Designing a minibinder against a DUF3224 domain-containing protein

Target sequence: MSTAEGTFDIDRWDDETYLDADGIKLGHVSVAKNFRGGLSGVSTARLLTAGGPVPTSAAYVAIERFVGAVDGVEGSFVLQHSAVMAGGSGDMSVRVVPDSGTGKLAGISGTLRIDKAADGTHSYRLEYEV

Starting binder: MGDFSYEEAKEIKKLIFYFGRGQAFGAQSSVSVSDLYDELVEKFPGKEKALKRVLKKMKEASEDQKGFAKAILETLDKLDKRIEELEKKQ

Structure prediction before any mutation:
């Protein structure tokens, strides 16, 4: 088990609401990120989001494709996200999709943890095997 | 909240609501309380002190996710009460 950690920035956040009824908003978001550190490269993600009248209660699922290097090893892989949040806490799962690795990352597996600091800085920790 | 008109309070509430929703998406959002303040000051020039008061508890609580969520909801509640007061005017 190896660890890659660092930070990322969000370059693009394009959201669309596809249902807005009874205080419920369902949406689709396209996200672009730049990773620095153990992951060095870029990603794109598509989120499906749900929120209601309590803004701190929300959920999303996502598919995210990373292209770049993991500790200097080049390739790409796909992450799947699932999250349900309420009151500043909740569950988040971010996992490498099996057999999604390409190039020298073929066979990569693992889980990702993402944290956000108060200043908006995103950090991550990928626990992985290739 | 008496520093803001009906239309201003509604717009401020809308922006804080979207900010709170972004925080519920957790690590997918990069917007900080400072970014929110900068946006609000740009939209409401000359109201810097009033906006700092509105966001004070959110800024103070930003290091604790549960406290932060509570501060956001309390801020929205105060704005809702102000909006309701202004709606009752004839």
């Amino acid at each position: 088990m190896s660890t890659a950690e660092g930070t990322f920035d969000i370059d693009r956040w394009d959201d669309e609401t596809y249902l807005d009824a009874d205080g419920i908003k369902l949406g689709h978001v396209s996200v672009a990120k730049n990773f620095r550190g153990g992951l060095s490269g870029v990603s794109t993600a598509r989120l499906l989001t749900a929120g209601g009248p309590v803004p701190t209660s929300a959920a999303y699922v996502a598919i995210e494709r990373f292209v770049g290097a993991v500790d200097g090893v080049e390739g790409s892989f796909v992450l799947q996200h699932s999250a349900v949040m309420a009151g500043g806490s909740g569950d988040m799962s971010v996992r490498v999709v099996p057999d999604s690795g390409t190039g020298k990352l073929a066979g990569i597996s693992g889980t990702l943890r993402i944290d956000k600091a108060a200043d908006g800085t995103h950090s991550y920790r990928l626990e992985y095997e290739v | 909240m008496g520093d803001f008109s009906y239309e201003e309070a509604k717009e401020i509430k809308k922006l804080i609501f979207y900010f709170g929703r972004g925080q519920a998406f957790g690590a997918q959002s990069s917007v900080s309380v400072s970014d929110l303040y900068d946006e609000l000051v740009e939209k409401f020039p000359g109201k810097e002190k009033a906006l700092k008061r509105v966001l004070k508890k959110m800024k103070e609580a930003s290091e604790d996710q549960k406290g932060f969520a509570k501060a956001i909801l309390e801020t929205l509640d105060k704005l809702d009460k102000r909006i309701e007061e202004l709606e009752k005017k004839q």

Every structure and effect on binding described here is a computer model's best estimate, and none has been measured.

1. What does F17R do in the binder's first helix? Prediction: the candidate ranks lower than the starting design, which remains the working design. F17 rests against P53 and P55 in a target loop, whereas the arginine version cannot be placed reliably. Proline rings pair well with aromatic faces, and a flexible, charged side chain is probably a poor substitute.

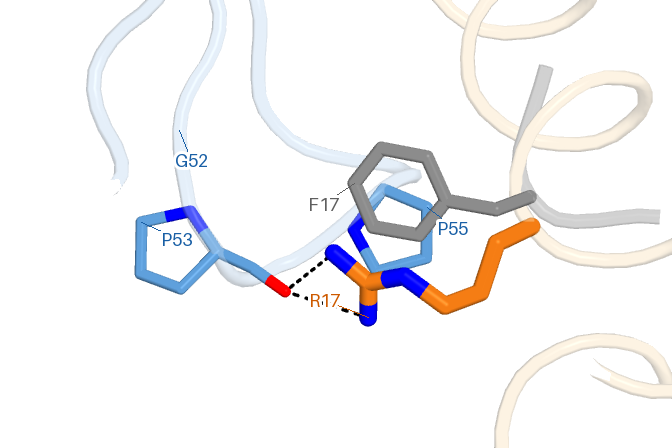
F17R near target G52, P53 and P55, with the old side chain in gray, the new one in orange and target residues in blue. The close-ups each come from a single predicted structure, whose polar contacts are dashed; some don't hold up in repeat predictions, and the text doesn't count them.

2. How does F25Y fare, further along that helix? Prediction: computed binding is essentially unchanged, and the swap is set aside. F25 lies against target W13, T49 and A58, all on strands. Tyrosine keeps T49 and A58 but loses W13, so the added hydroxyl seems tolerated without bringing any benefit.

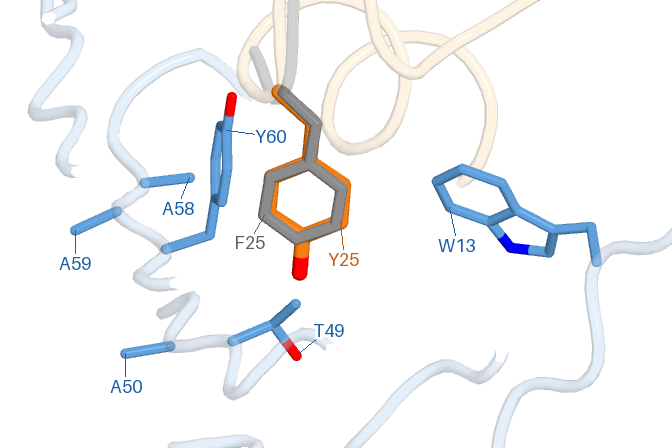
F25Y among target W13, T49, A58 and Y60.

3. What about removing a hydroxyl in helix 1, with Y18F? Prediction: binding is improved, and this becomes the working design. Y18 hydrogen-bonds to target K25, which phenylalanine only grazes. Binder Q28 also loses target L47, but binder R21 gains contact with target P55 and hydrogen bonds to the backbone of V54 and P55. The benefit may therefore be indirect, coming from a better-seated arginine.

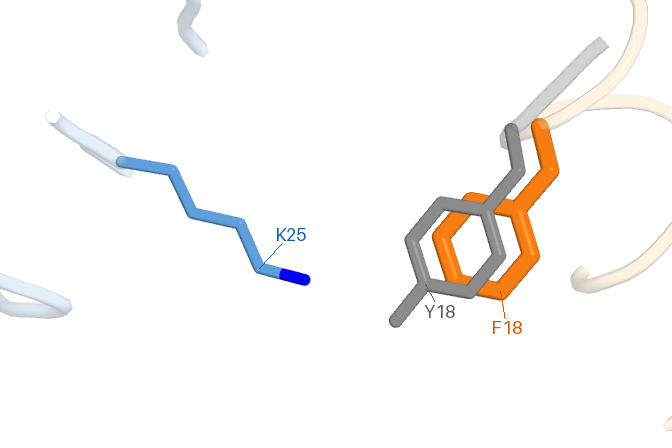
Y18F beside target K25.

4. Does A27T, in the loop after helix 1, make a difference? Prediction: it ranks about level with the working design, so alanine stays. A27 only brushes target I10, K116 and H122. Threonine meets M92 and I114, hydrogen-bonds to Y60 and makes a backbone hydrogen bond with H122. These extra contacts bring no advantage, for reasons the model leaves unclear.

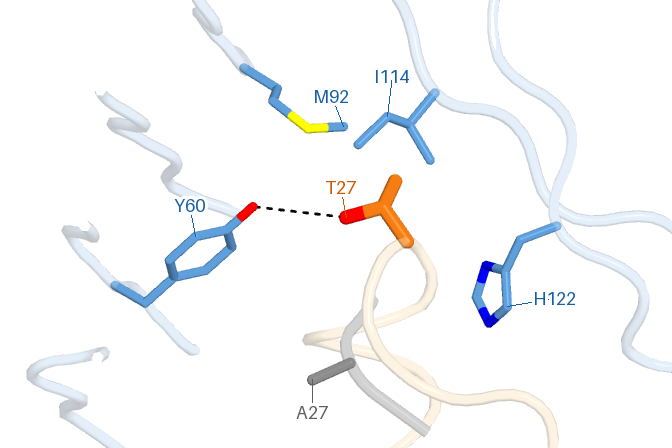
A27T near target Y60, M92, I114 and H122, with the old binder overlaid on the new pose.

5. And Q28F, at the next loop position? Prediction: binding is much stronger, and the swap joins Y18F in the working design. Q28 at this stage hardly reaches target H122. Phenylalanine settles among target V31, K33, L47, Y60 and H81, while binder F25 gains contact with Y60. Aliphatic groups, rings and a lysine's hydrocarbon stem plausibly make a better home for a phenyl ring than for a polar amide.

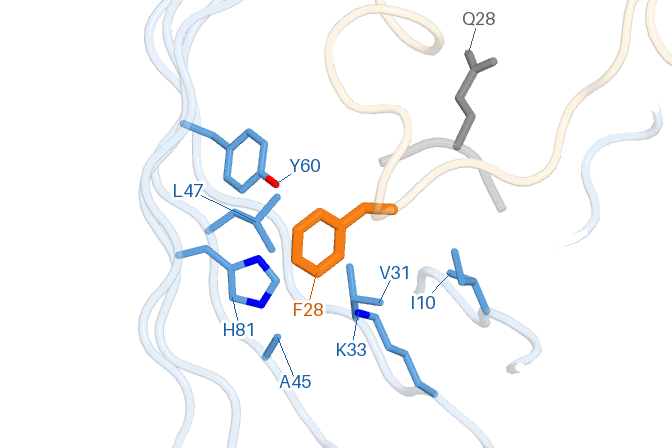
Q28F among target V31, K33, L47, Y60 and H81, with the old binder overlaid on the new pose.

6. What happens with a larger ring in helix 1, F25W? Prediction: computed binding goes down, and F25 is retained. Tryptophan touches the same target residues, T49, A58 and Y60. However, binder R21 loses its hydrogen bonds to the target's V54 and P55 backbone and approaches the like-charged target K25, while binder A24 leaves target T56. The extra bulk may nudge the helix out of place.

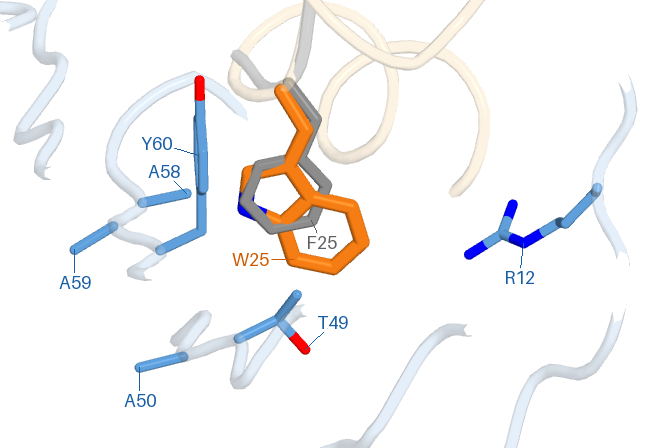
F25W against target T49, A58 and Y60.

7. How about a positive charge there, F25R? Prediction: this candidate ranks far lower and is dropped. Arginine forms a salt bridge with target D15 and a hydrogen bond to T49, but gives up phenylalanine's contacts with A58 and Y60. Binder R21 also loses its hold on target V54 and P55. The new polar bonds apparently cannot repay the lost packing.

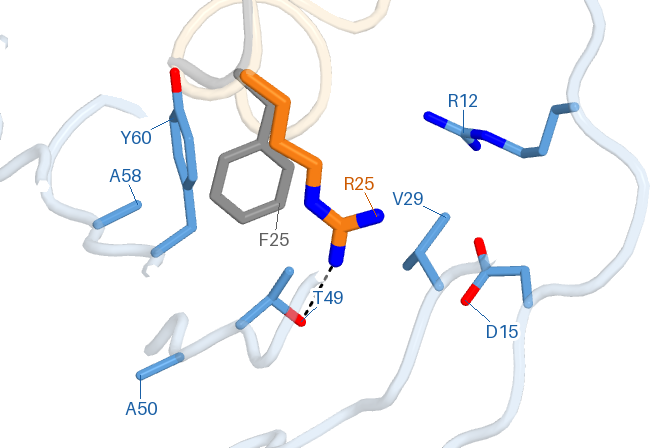
F25R near target D15, T49, A58 and Y60.

8. What comes of G22L/Q65K, in helices 1 and 4? Prediction: binding is greatly improved, and both swaps enter the working design. G22 has no lasting contact, whereas leucine covers target W13, which binder F25 now touches too. K65 keeps glutamine's contact with target G88 and adds a salt bridge to D115 and a hydrogen bond to the K116 backbone. Binder F28 also reaches target A45 and A62. Both the hydrophobic cover and the charge pairing look useful, but their shares cannot be separated.

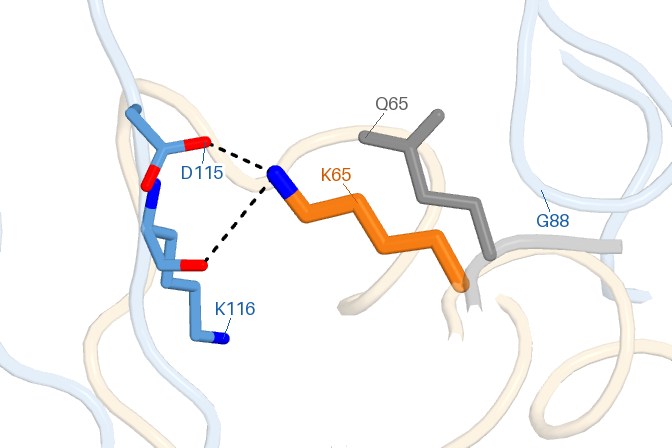
Q65K beside target G88, D115 and K116.

9. How does F25L/A27Y, spanning helix 1 and the following loop, compare? Prediction: it underperforms badly in silico, and neither swap is kept. Leucine holds target T49 and Y60 but loses phenylalanine's W13 and A58. Tyrosine adds target M92 to alanine's contact with I114, while binder F28 slips off target A45. The missing ring at 25, crowding at 27, or both could be responsible.

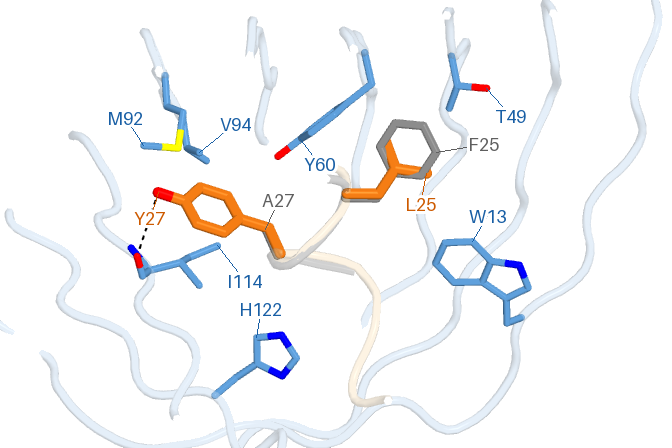
F25L/A27Y near target W13, T49, Y60, M92 and I114.

10. What about F25M on its own? Prediction: binding is weaker, so the working design stands. Methionine preserves contact with target W13, T49 and Y60 but misses A58, and binder R21 again loses its bonds to the target's V54 and P55 backbone. Hydrophobicity alone seems insufficient here, and a flat, rigid ring may help position the helix.

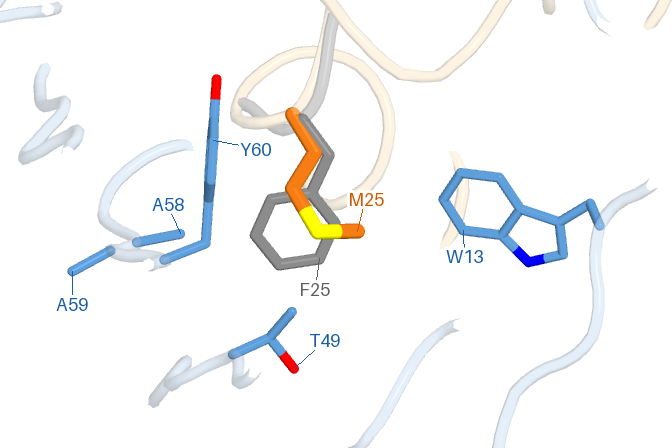
F25M among target W13, T49, A58 and Y60.

11. What follows from G20I/R21M, adjacent swaps in helix 1? Prediction: computed binding falls sharply, and the pair is discarded. G20 skims target P55 and T56. R21 lies against target G51, P55 and A58 and hydrogen-bonds to the backbone of G52, V54, P55 and S57. The candidate has no trustworthy pose. Methionine cannot donate those bonds and isoleucine may crowd the loop, though neither swap is isolated.

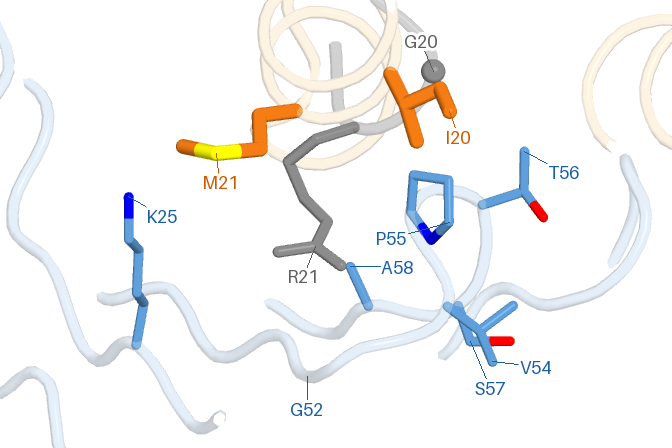
G20I/R21M near target G52 and V54 through A58, with the variant overlaid on the earlier pose.

12. Where does F17I/K66F, in helices 1 and 4, land? Prediction: it ranks far lower and is not adopted. Isoleucine keeps target P55 but loses P53. K66 only grazes target G87, G88 and S89, and its replacement just brushes G87. Binder R21 also loses target G51 and some hydrogen bonds to that loop. Losing the ring at 17 is a plausible cause, but K66F may contribute.

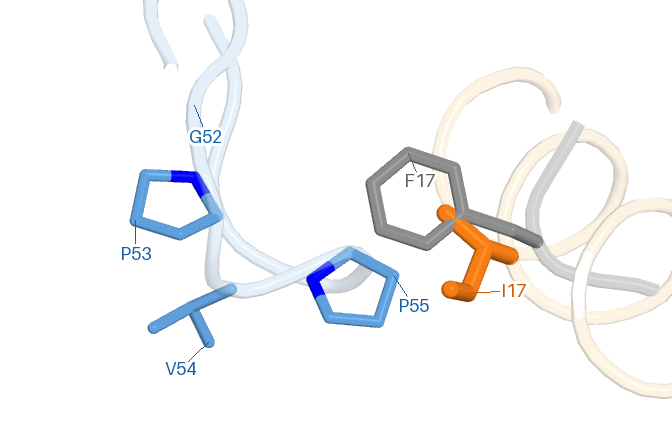
F17I beside target P53 and P55.

13. What do the binder loop swaps A27L/S32Q do together? Prediction: binding is greatly reduced, and both are left behind. Leucine touches target M92 as well as I114, while glutamine loosens serine's contact with target D119. Binder F28 trades target A45 and A62 for W13, and binder V31 loses its backbone hydrogen bond to target K116. Either larger side chain might distort the binder's loop.

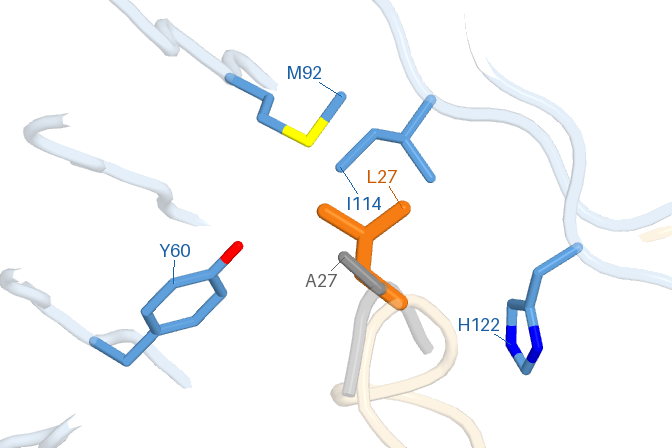
A27L near target Y60, M92, I114 and H122.

14. How does the conservative pair F17Y/R21K fare in helix 1? Prediction: computed binding goes down steeply, leaving the working design as it is. Tyrosine keeps target P55 and hydrogen-bonds to the G52 backbone, but loses P53. Lysine makes none of arginine's hydrogen bonds, barely reaching target K25 and P55. Positive charge seems no substitute for arginine's broad, branched tip, although the tyrosine may share the blame.

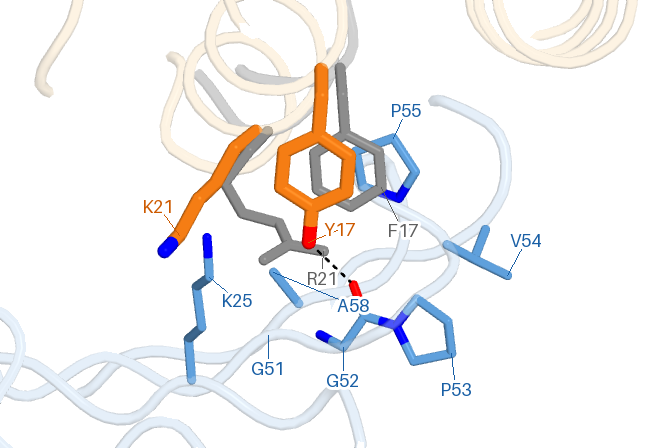
F17Y/R21K near target K25, G52, P53 and P55.

15. What does R21I do alone? Prediction: binding is much weaker, and arginine stays. Its bonds to the target backbone from G52 to S57 give way to a complex that the model cannot settle with confidence. This single swap isolates position 21, and fits the methionine and lysine candidates in suggesting that the loop's carbonyls need arginine's spread of hydrogen-bond donors.

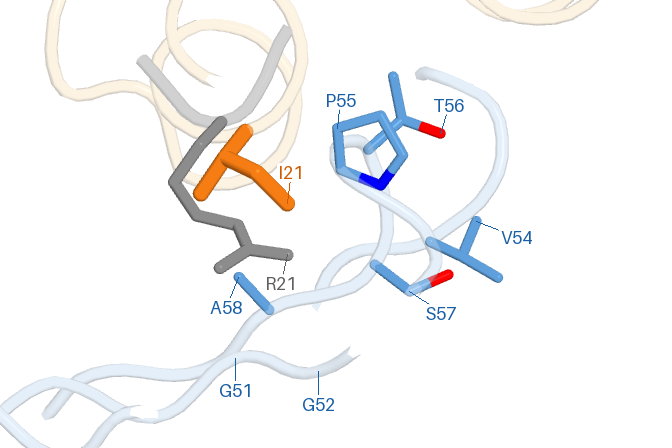
R21I near target G51, G52 and V54 through A58, with the variant overlaid on the earlier pose.

16. And a small polar residue in helix 1, F25N? Prediction: the candidate underperforms in silico and is not carried forward. Asparagine retains target Y60 but loses W13, T49 and A58. Binder R21 drifts toward target K25, shedding its bonds to V54 and P55. The short amide probably leaves this surface poorly covered.

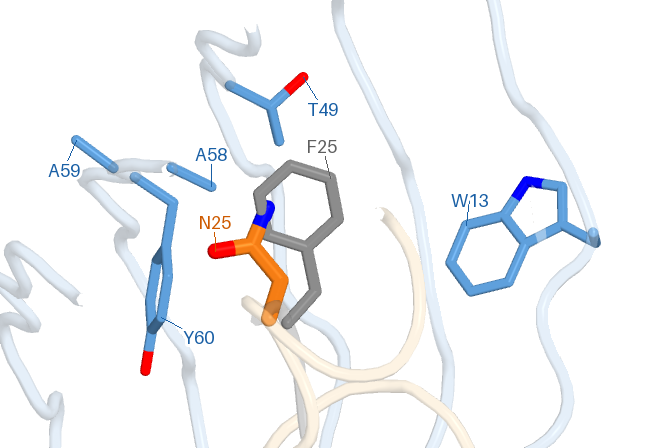
F25N near target W13, T49, A58 and Y60.

17. What is the effect of I72Y, in helix 4? Prediction: it ranks much lower, so isoleucine remains. I72 scarcely meets target T56, whereas tyrosine presses against P55 and T56. Meanwhile binder A69 loses target T56 and G87, and binder K65 loses its hydrogen bond to target K116. The ring may act as a wedge, lifting the helix away.

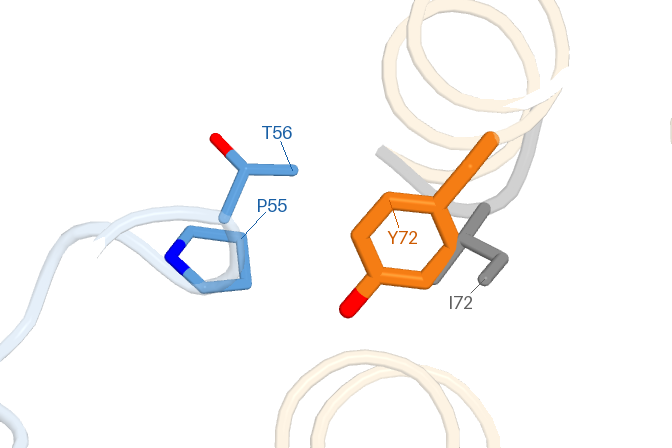
I72Y against target P55 and T56.

18. Does D77E, further along helix 4, matter? Prediction: binding is about the same, and the swap is not taken up. Neither residue makes a persistent contact with the target, so lengthening the side chain while keeping its charge presumably changes little.

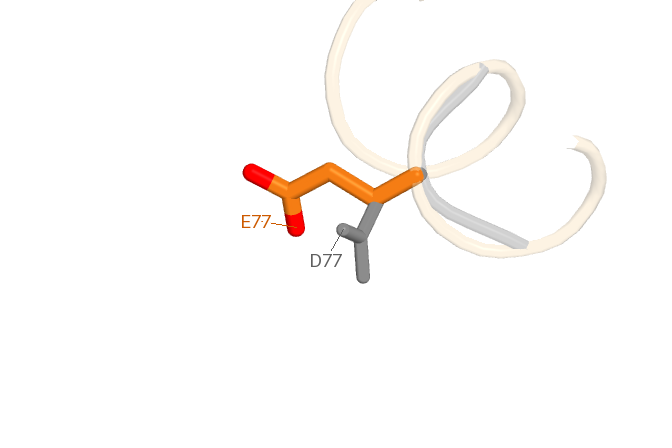
D77E, with no target residue close enough to be drawn.

19. What about L73I in the same helix? Prediction: computed binding holds roughly steady, and leucine is kept. L73 touches target V54 and P55, while isoleucine touches only P55. This patch seems to accept either branched hydrophobic shape.

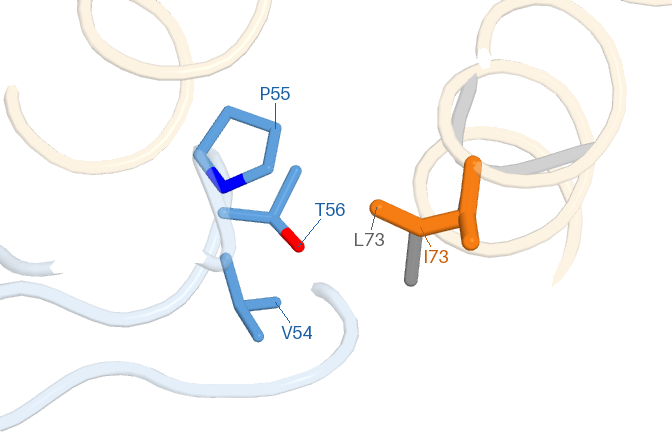
L73I near target V54, P55 and T56.

The best design overall is Y18F/G22L/Q28F/Q65K, which ranks far higher than the start and has a confidently predicted interface.

Final binder: MGDFSYEEAKEIKKLIFFFGRLQAFGAFSSVSVSDLYDELVEKFPGKEKALKRVLKKMKEASEDKKGFAKAILETLDKLDKRIEELEKKQ

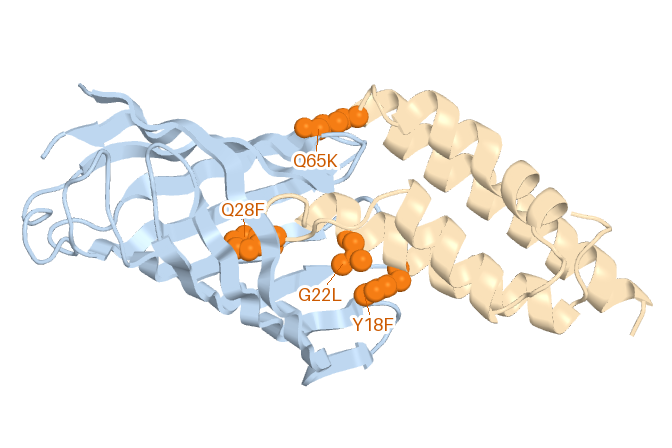
The whole final complex, with the target in pale blue, the binder in pale orange and the changed side chains as orange spheres.

What does this target want from a binder? The predictions favor two phenyl rings on its strands: binder F28 among target V31, K33, A45, L47, Y60, A62 and H81, and binder F25 against target W13, T49, A58 and Y60. Tyrosine ties at 25 in an early design, but larger, flexible or nonaromatic polar replacements rank lower.

At the target's G52 to S57 loop, they favor arginine at binder position 21 for backbone hydrogen bonds, phenylalanine at 17 against the prolines, and phenylalanine over tyrosine at 18. Leucine or isoleucine serves at 73. Binder L22 on target W13 and binder K65 beside target D115 are favored as a pair, and the binder's loop backbone bonds to target K116 and H122.

The predictions argue against replacing binder R21, putting arginine at 17 or wedging tyrosine in at 72. Bulk at 27 is also suspect, though it appears only in paired swaps. New contacts tend to be a poor bargain when they displace the ones that already seat the binder.